# Side-chain replacements in a minibinder against a Streptomyces glyoxalase

The target was a glyoxalase from Streptomyces, possibly a single domain of the protein. Its site consisted mainly of strand and loop residues, with a small contribution from a helix.

Target sequence: MNITHAQFVTLPVADQDRAKTFYTDALGFDVVADRQMGPVRWLAVAPEGAQTHFVLAAAEQGFTPGSVHGTALVSADLDGDCAALRAAGAKVEGPDDQPWGRQATLEDPDGNRFVLSAEG

Starting binder, a helical protein of 75 residues: SNLSEKEKKELYKKHEKVFQKYFEKLLKEMSRKEALQVMGKLAAAHQGSLPSAEELDRRLEKIVKKIIAEHRANN

Co-folded model of the target and the binder:
């Protein structure tokens, strides 16, 4: 097998502008691409320096908005990030202690859910 | 890196017209939902590529012709 990396992951959204604002302003991700390709707007975001980016894909392409659960993100300051996300109006639970470490959950405006884990 | 931001934007506008042309061709053969799903796959396949509009047109012509033939065979 010669697979080298994940190029991108699709996050289905109902409103690409609303989603762009959340990922850039609340989560602080960079816009990797925002390009119109006929009927499709290719909108990709990622943390700075990330190898894999997230594609915020419109529901009419056959995706169900908010259907992606369990994606894991690592935070260098889990408590600080959770506080900032709450202040921005995001849905955040935790952080809580788990057998495998401290983690929080985050939900984007469309219902896509993330696990936020502390480093280490 | 050999295209300025202005040149990239002009090329993207030309690309948009090419993608739209083939979307309209797909709409003549399949449902809007099916055509949008195809266009999503074409966008993913070309998202990191900056060919000329003429080269993109030649590539999409070959791809869409095969997709239409396969769709007709299955329906």
């Amino acid at each position: 097998m010669n697979i080298t990396h994940a190029q991108f992951v699709t996050l289905p959204v109902a409103d690409q502008d609303r989603a762009k604002t959340f990922y850039t302003d609340a989560l602080g991700f960079d816009v990797v691409a925002d390009r119109q390709m006929g009927p499709v707007r290719w909108l990709a975001v990622a943390p700075e320096g990330a190898q894999t980016h997230f594609v915020l894909a419109a529901a009419e392409q056959g995706f169900t908005p908010g259907s992606v659960h369990g994606t894991a993100l690592v935070s260098a300051d889990l408590d600080g990030d959770c506080a900032a996300l709450r202040a921005a109006g995001a849905k955040v639970e935790g952080p809580d202690d788990q057998p495998w470490g401290r983690q929080a959950t985050l939900e984007d405006p469309d219902g896509n859910r993330f696990v936020l884990s502390a480093e280490g | 890196s050999n295209l300025s931001e202005k040149e990239k934007k002009e090329l993207y506008k030309k690309h948009e017209k090419v993608f739209q042309k083939y979307f309209e061709k797909l709409l003549k053969e399949m449902s809007r939902k099916e055509a949008l799903q195809v266009m999503g796959k074409l966008a993913a396949a070309h998202q990191g590529s900056l060919p000329s509009a003429e080269e993109l047109d030649r590539r999409l012509e070959k791809i869409v012709k095969k997709i239409i033939a396969e769709h007709r065979a299955n329906n």

All structures and binding effects described here were computed predictions, not measurements. Each variant was made from, and compared with, the best design so far, called the reference. Replacements were always in the binder, and target residues are labelled as such.

## Helices 1 and 2 along target residues 35 to 39

Predicted binding with Y12L, F19V and L36V worsened greatly. In the starting design, Y12 and F19 of helix 1 lay against target R35 and M37, respectively, and L36 of helix 2 against target P39 and E60. The variant could not be placed reliably on the target, perhaps because the smaller side chains removed too much packing surface.

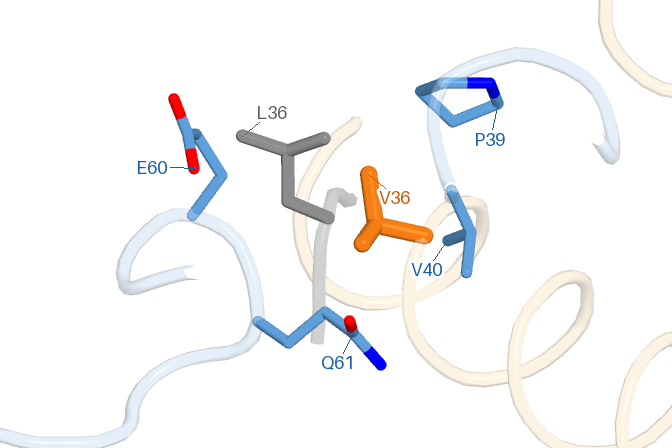
L36V is shown near target P39, E60 and Q61, with the old side chain gray, the new one orange and target residues blue. Dashes in these pictures mark polar contacts in a single prediction; a bond that most other predictions lack is treated as absent in the text.

The H15A/F19M variant looked like a worse binder than the reference in the prediction. Alanine lost the hydrogen bond from H15, in helix 1, to target R35, while methionine still met target M37. Either the missing bond or the loss of the phenyl ring could have been responsible.

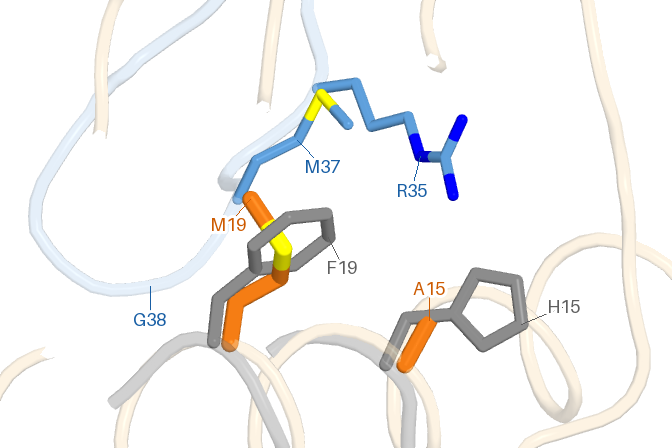
F19M and H15A are shown with target R35, M37 and G38.

The E16R/F23W/S49N variant, set against the reference, was predicted to be a weaker binder. Helix 1 positions 16 and 23 kept their contacts with target Q36 and P39, and loop position 49 still only grazed target R35. These unchanged contacts did not explain the decline.

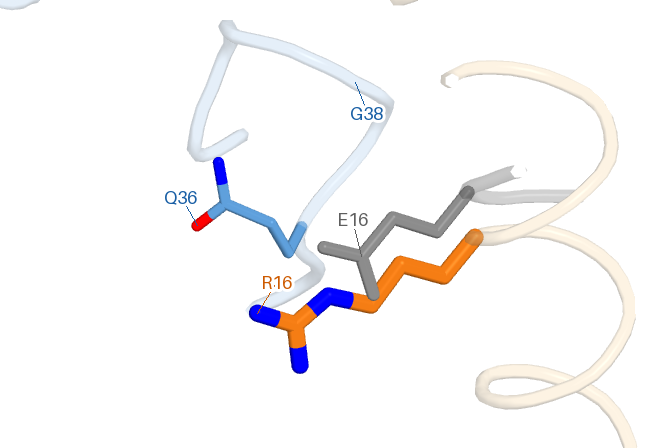
E16R is shown with target Q36 and G38.

## Helix 2 and the surface around target W42 and Q61

Modelled binding with H15W, G40H and A44W worsened. In helix 2, H40 reached target W42 and F63 and hydrogen-bonded to target Q61, while W44 kept alanine's contacts with target F8 and W42 and added a bond to target Q7. Target R35 lost its bond to binder position 15 but gained a backbone bond involving Q47. The added contacts may not have offset the cost of accommodating larger rings.

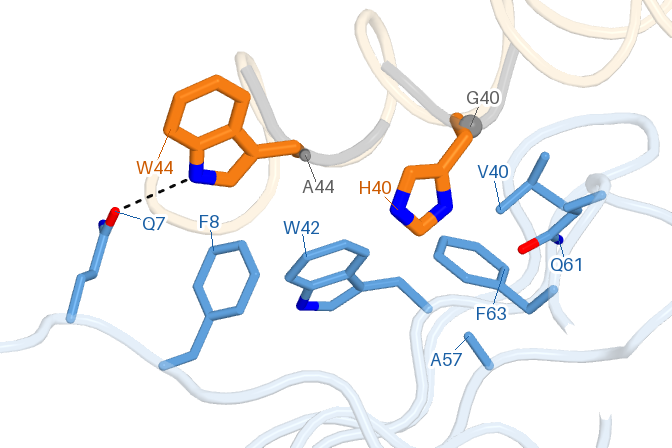
G40H and A44W are shown with target Q7, F8, W42, Q61 and F63.

The G40F/G48D variant looked like a better binder than the reference when modelled. Where glycine had only skimmed target V40 and Q61, F40 lay against target W42, V55, A57, Q61 and F63, a largely nonpolar patch suited to a phenyl ring. In the loop, D48 came just within reach of target Q7, and Q47 gained hydrogen bonds to target W42 and H53. Neither replacement was isolated, and both were carried forward.

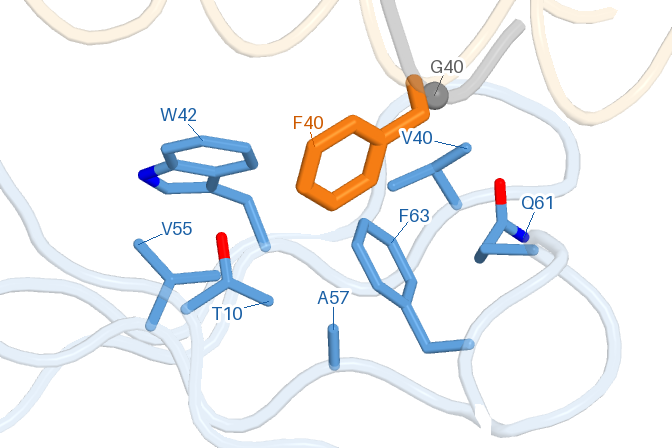
G40F is shown with target W42, V55, A57, Q61 and F63.

Set against this new reference, the L36Q/A44Y/S49Q variant was a weaker predicted binder. The new residues formed hydrogen bonds with target Q61, Q7 and R35, respectively, the last through backbone. However, F40 lost contact with target V55, and target W42 lost its contact with A43 and its bond to Q47. The new polar interactions may have come at the expense of the existing fit.

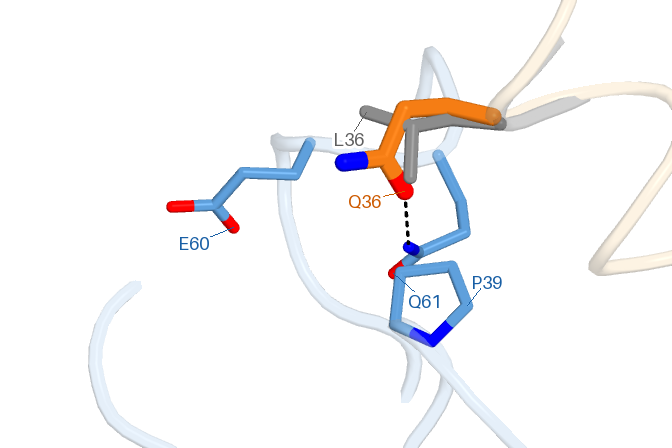
L36Q is shown with target P39, E60 and Q61.

Computed binding with R32L, L36I and Q37A, all in helix 2, worsened. The light contacts of R32 with target E60, and of Q37 with target Q61 and G62, disappeared. I36 kept target P39 but exchanged target E60 for Q61. Removing a positive charge near a glutamate may have mattered, as may the different branching of isoleucine.

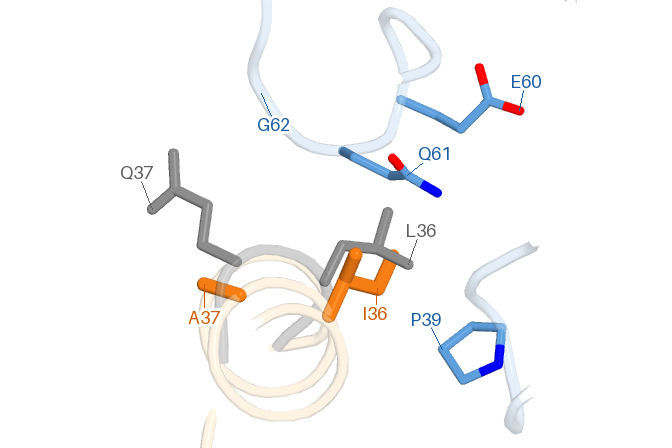
L36I and Q37A are shown with target P39, E60, Q61 and G62.

The H15Q/E16S/A43Y variant looked like a worse binder than the reference in the model. Q15 met target M37 instead of bonding to target R35, and S16 bonded to the backbone of target Q36 and G38. In helix 2, Y43 gained a bond to target R35 but lost alanine's contact with target V40, and Q47 lost its bond to target H53. The bulk of tyrosine possibly shifted the interface.

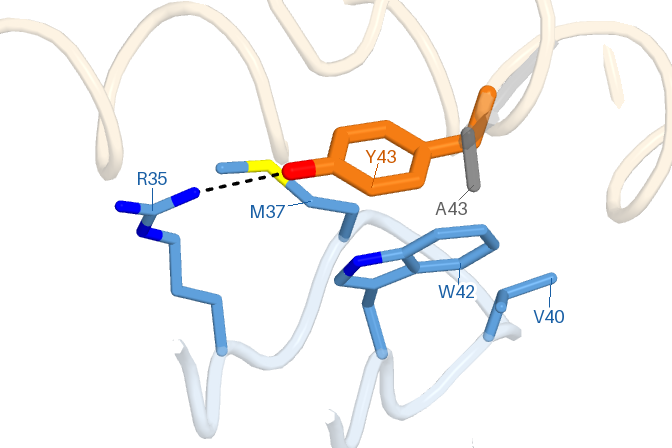
A43Y is shown with target R35, M37, V40 and W42.

The K9E/F40W/H46F variant, set against the reference, was predicted to be an equivalent binder and was not kept. W40 covered the same patch as phenylalanine plus target V40, suggesting room for either ring. F46, in helix 2, made a backbone hydrogen bond with target R35, and position 9 had no stable target contact before or after.

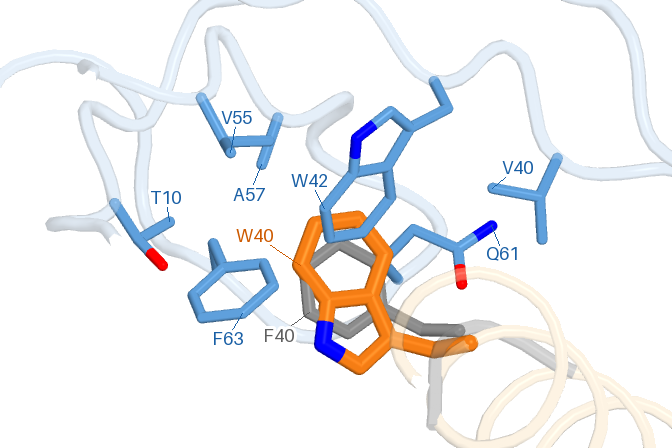
F40W is shown with target V40, W42, V55, A57, Q61 and F63.

Predicted binding with L36I, F40H and Q47R worsened. I36 again traded target E60 for Q61, and the smaller, more polar H40 failed to reach target V55 and A57. R47 bonded to target Q7 and, through backbone, target R35, but gave up glutamine's bonds to target W42 and H53. Any of these losses could have contributed.

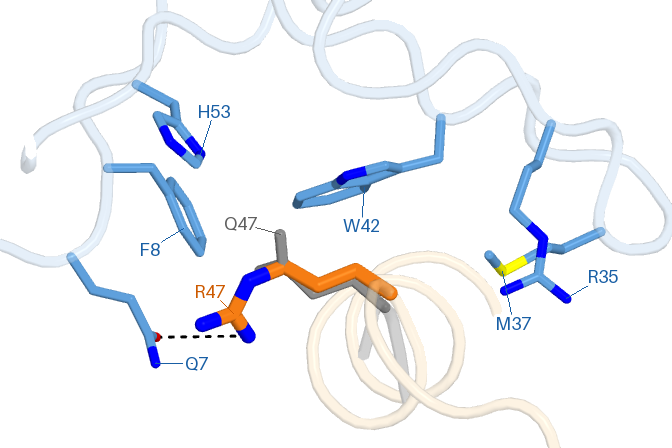
Q47R is shown with target Q7, F8, R35, W42 and H53.

## Target G38 and P39, and the binder loop near target Q7

The E16D/F40G/H46F variant looked like a better binder than the reference in the prediction. The shorter D16 stayed against target Q36 and added a hydrogen bond to the backbone of target G38, an interaction well suited to a carboxylate. F46, like histidine, only brushed target R35 and M37. Restoring G40 surrendered the ring's extensive packing, so filling that patch was apparently dispensable in this combination. All three replacements were carried forward.

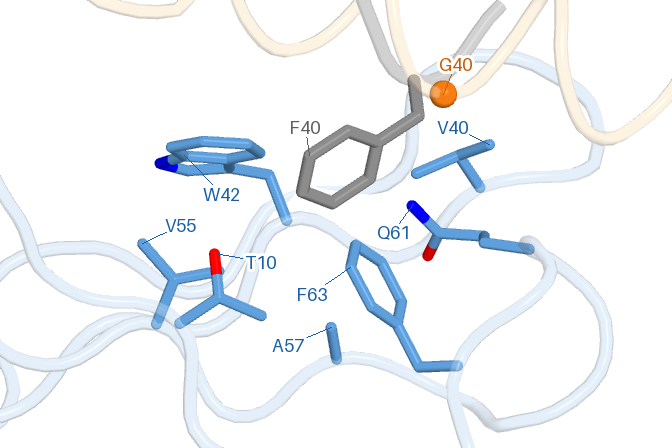
F40G is shown with target V40, W42, V55, A57, Q61 and F63.

The F23Y/P51I/I63L variant, set against that reference, was a stronger predicted binder and replaced it. Y23 rested on target P39 as phenylalanine had, in a common pairing of an aromatic ring with proline. Neither loop position 51 nor position 63 in helix 3 made lasting target contact. Q37 gained contact with target G62, and target R35 exchanged its bond to H15 for a backbone bond involving Q47. These shifts left the cause of the gain unclear.

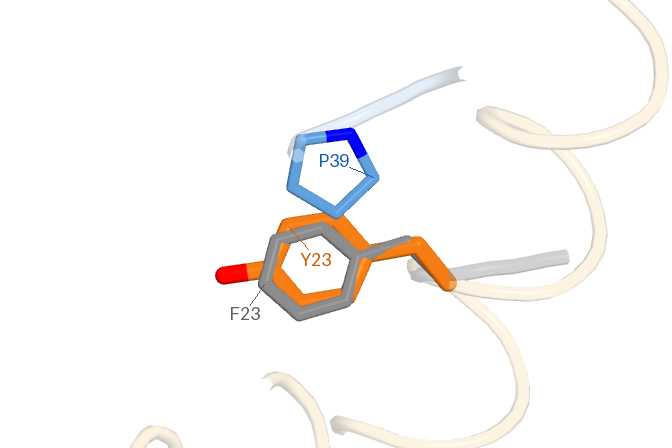
F23Y is shown with target P39.

Modelled binding with Q37R and Q47A held about level, and the reference was retained. R37 made only glancing contact with target Q61 and G62. A47 lost glutamine's hydrogen bond to target W42 and its contact with target M37, but still touched target W42 and kept the backbone bond with target R35. The glutamine amide therefore seemed inessential, unless R37 compensated.

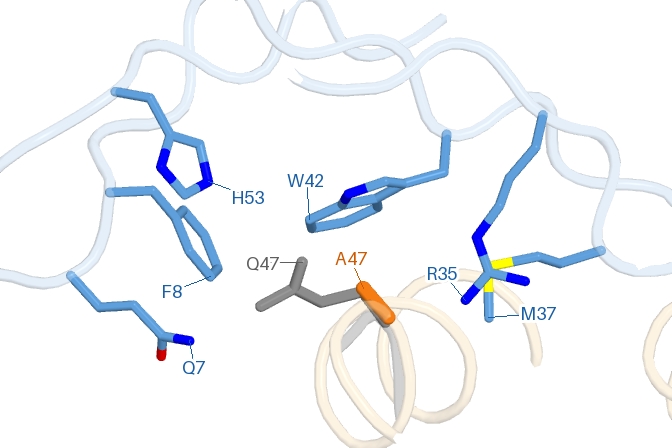
Q47A is shown with target R35, M37 and W42.

The D16E/Y23F/D48A variant looked like a worse binder than the reference when modelled. E16 lost the bond to the backbone of target G38, and A48 lost a bond that D48 by then made to target Q7. F23 remained on target P39. The result was consistent with a contribution from the aspartates, although removal of the tyrosine hydroxyl could also have counted.

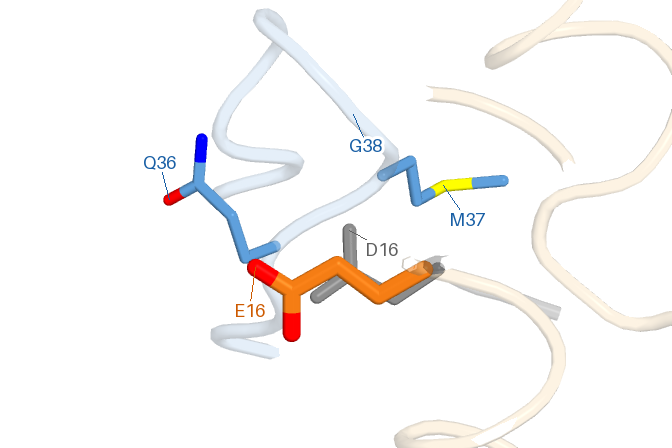
D16E is shown with target Q36, M37 and G38.

Set against the reference, the Y23V/Q47Y variant was computed to be a weaker binder. V23 still touched target P39. Y47 extended to target Q7 and F8, bonding to the former, but lacked the hydrogen bond to target W42. Since the A47 variant had tolerated that loss, the bulk of Y47 or the missing ring at position 23 seemed a likelier cause.

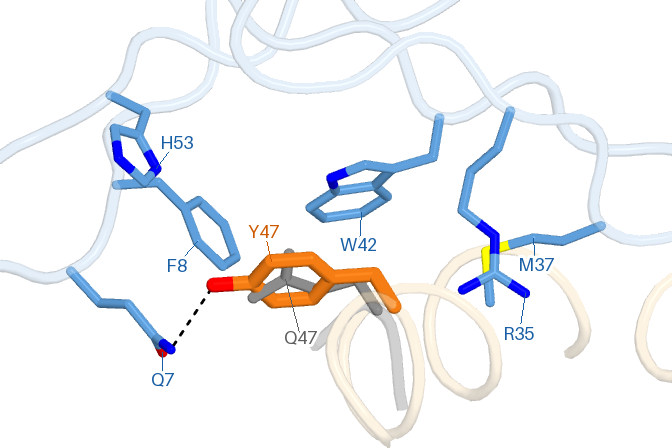
Q47Y is shown with target Q7, F8, R35, M37 and W42.

## The two helices around target residues 38 to 40

Predicted binding with K33T, L36F and D48H worsened greatly. Position 33 in helix 2 stayed marginally in touch with target E60, and H48 preserved a hydrogen bond to target Q7. F36 added target V40 and Q61 to leucine's contacts. Crowding by this ring or loss of the charge at position 48 was a possible cause, but the contacts alone did not account for so large a drop.

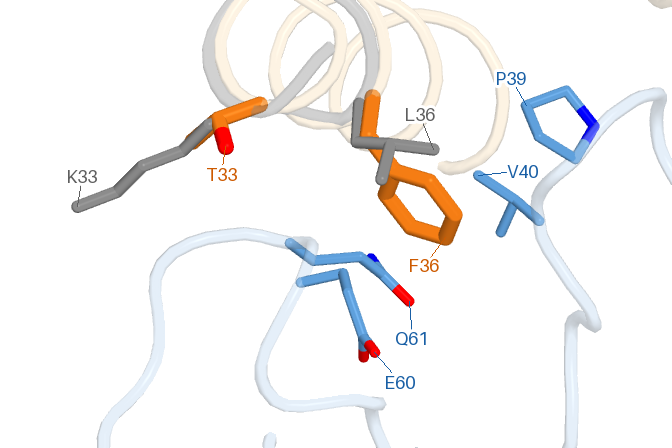
L36F and K33T are shown with target P39, V40, E60 and Q61.

The H15W/D16E/G40P variant looked like a far worse binder than the reference in the prediction. In the reference, D16 bonded to the backbone of target G38, while H15 and G40 made only faint contacts. No dependable bound arrangement emerged for the variant. Proline lacks a backbone amide hydrogen and may have distorted helix 2, although both other replacements had also appeared in variants predicted to bind less well.

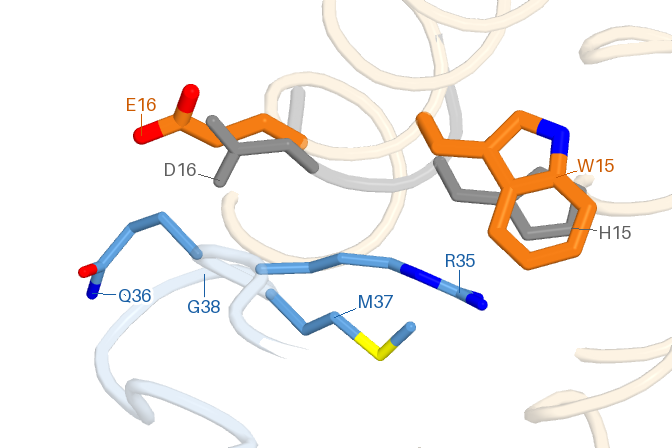
D16E and H15W are shown with target R35, Q36, M37 and G38.

## The complete interface

The best design was the F23Y/P51I/I63L variant, which also inherited E16D, H46F and G48D. It was predicted to bind far better than the starting design, and its interface was modelled with confidence.

Final sequence: SNLSEKEKKELYKKHDKVFQKYYEKLLKEMSRKEALQVMGKLAAAFQDSLISAEELDRRLEKLVKKIIAEHRANN

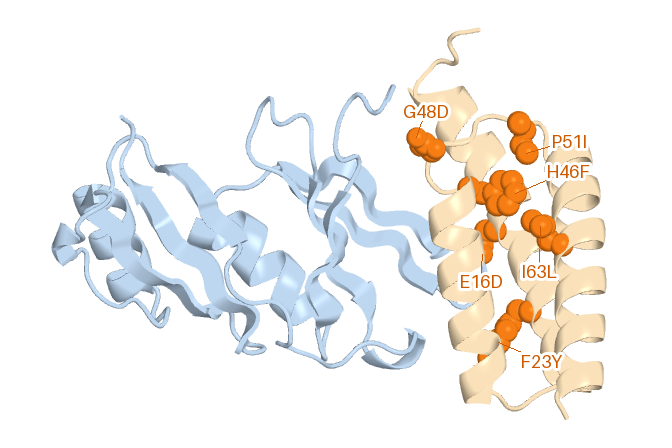
The final complex is shown with the target pale blue, the binder pale orange and side chains that differ from the start as orange spheres.

Because replacements were always combined, preferences at single positions remained inferences. In helix 1, the predictions favored aromatic rings at positions 12, 19 and 23, against target R35, M37 and P39, and a short aspartate at 16 bonded to the backbone of target G38. In helix 2, they favored L36 against target P39 and E60, with the unvaried M39 also on that proline, and small alanines at 43 and 44 against target M37, V40 and W42. F46 and Q47 made backbone bonds with target R35, and D48 bonded to target Q7.

Position 40 accepted glycine, phenylalanine or tryptophan, and position 47 glutamine or alanine. The predictions disfavored variants that replaced H15, F19 or L36, placed histidine or proline at 40, or put large side chains at 43, 44 or 47, even when these added contacts.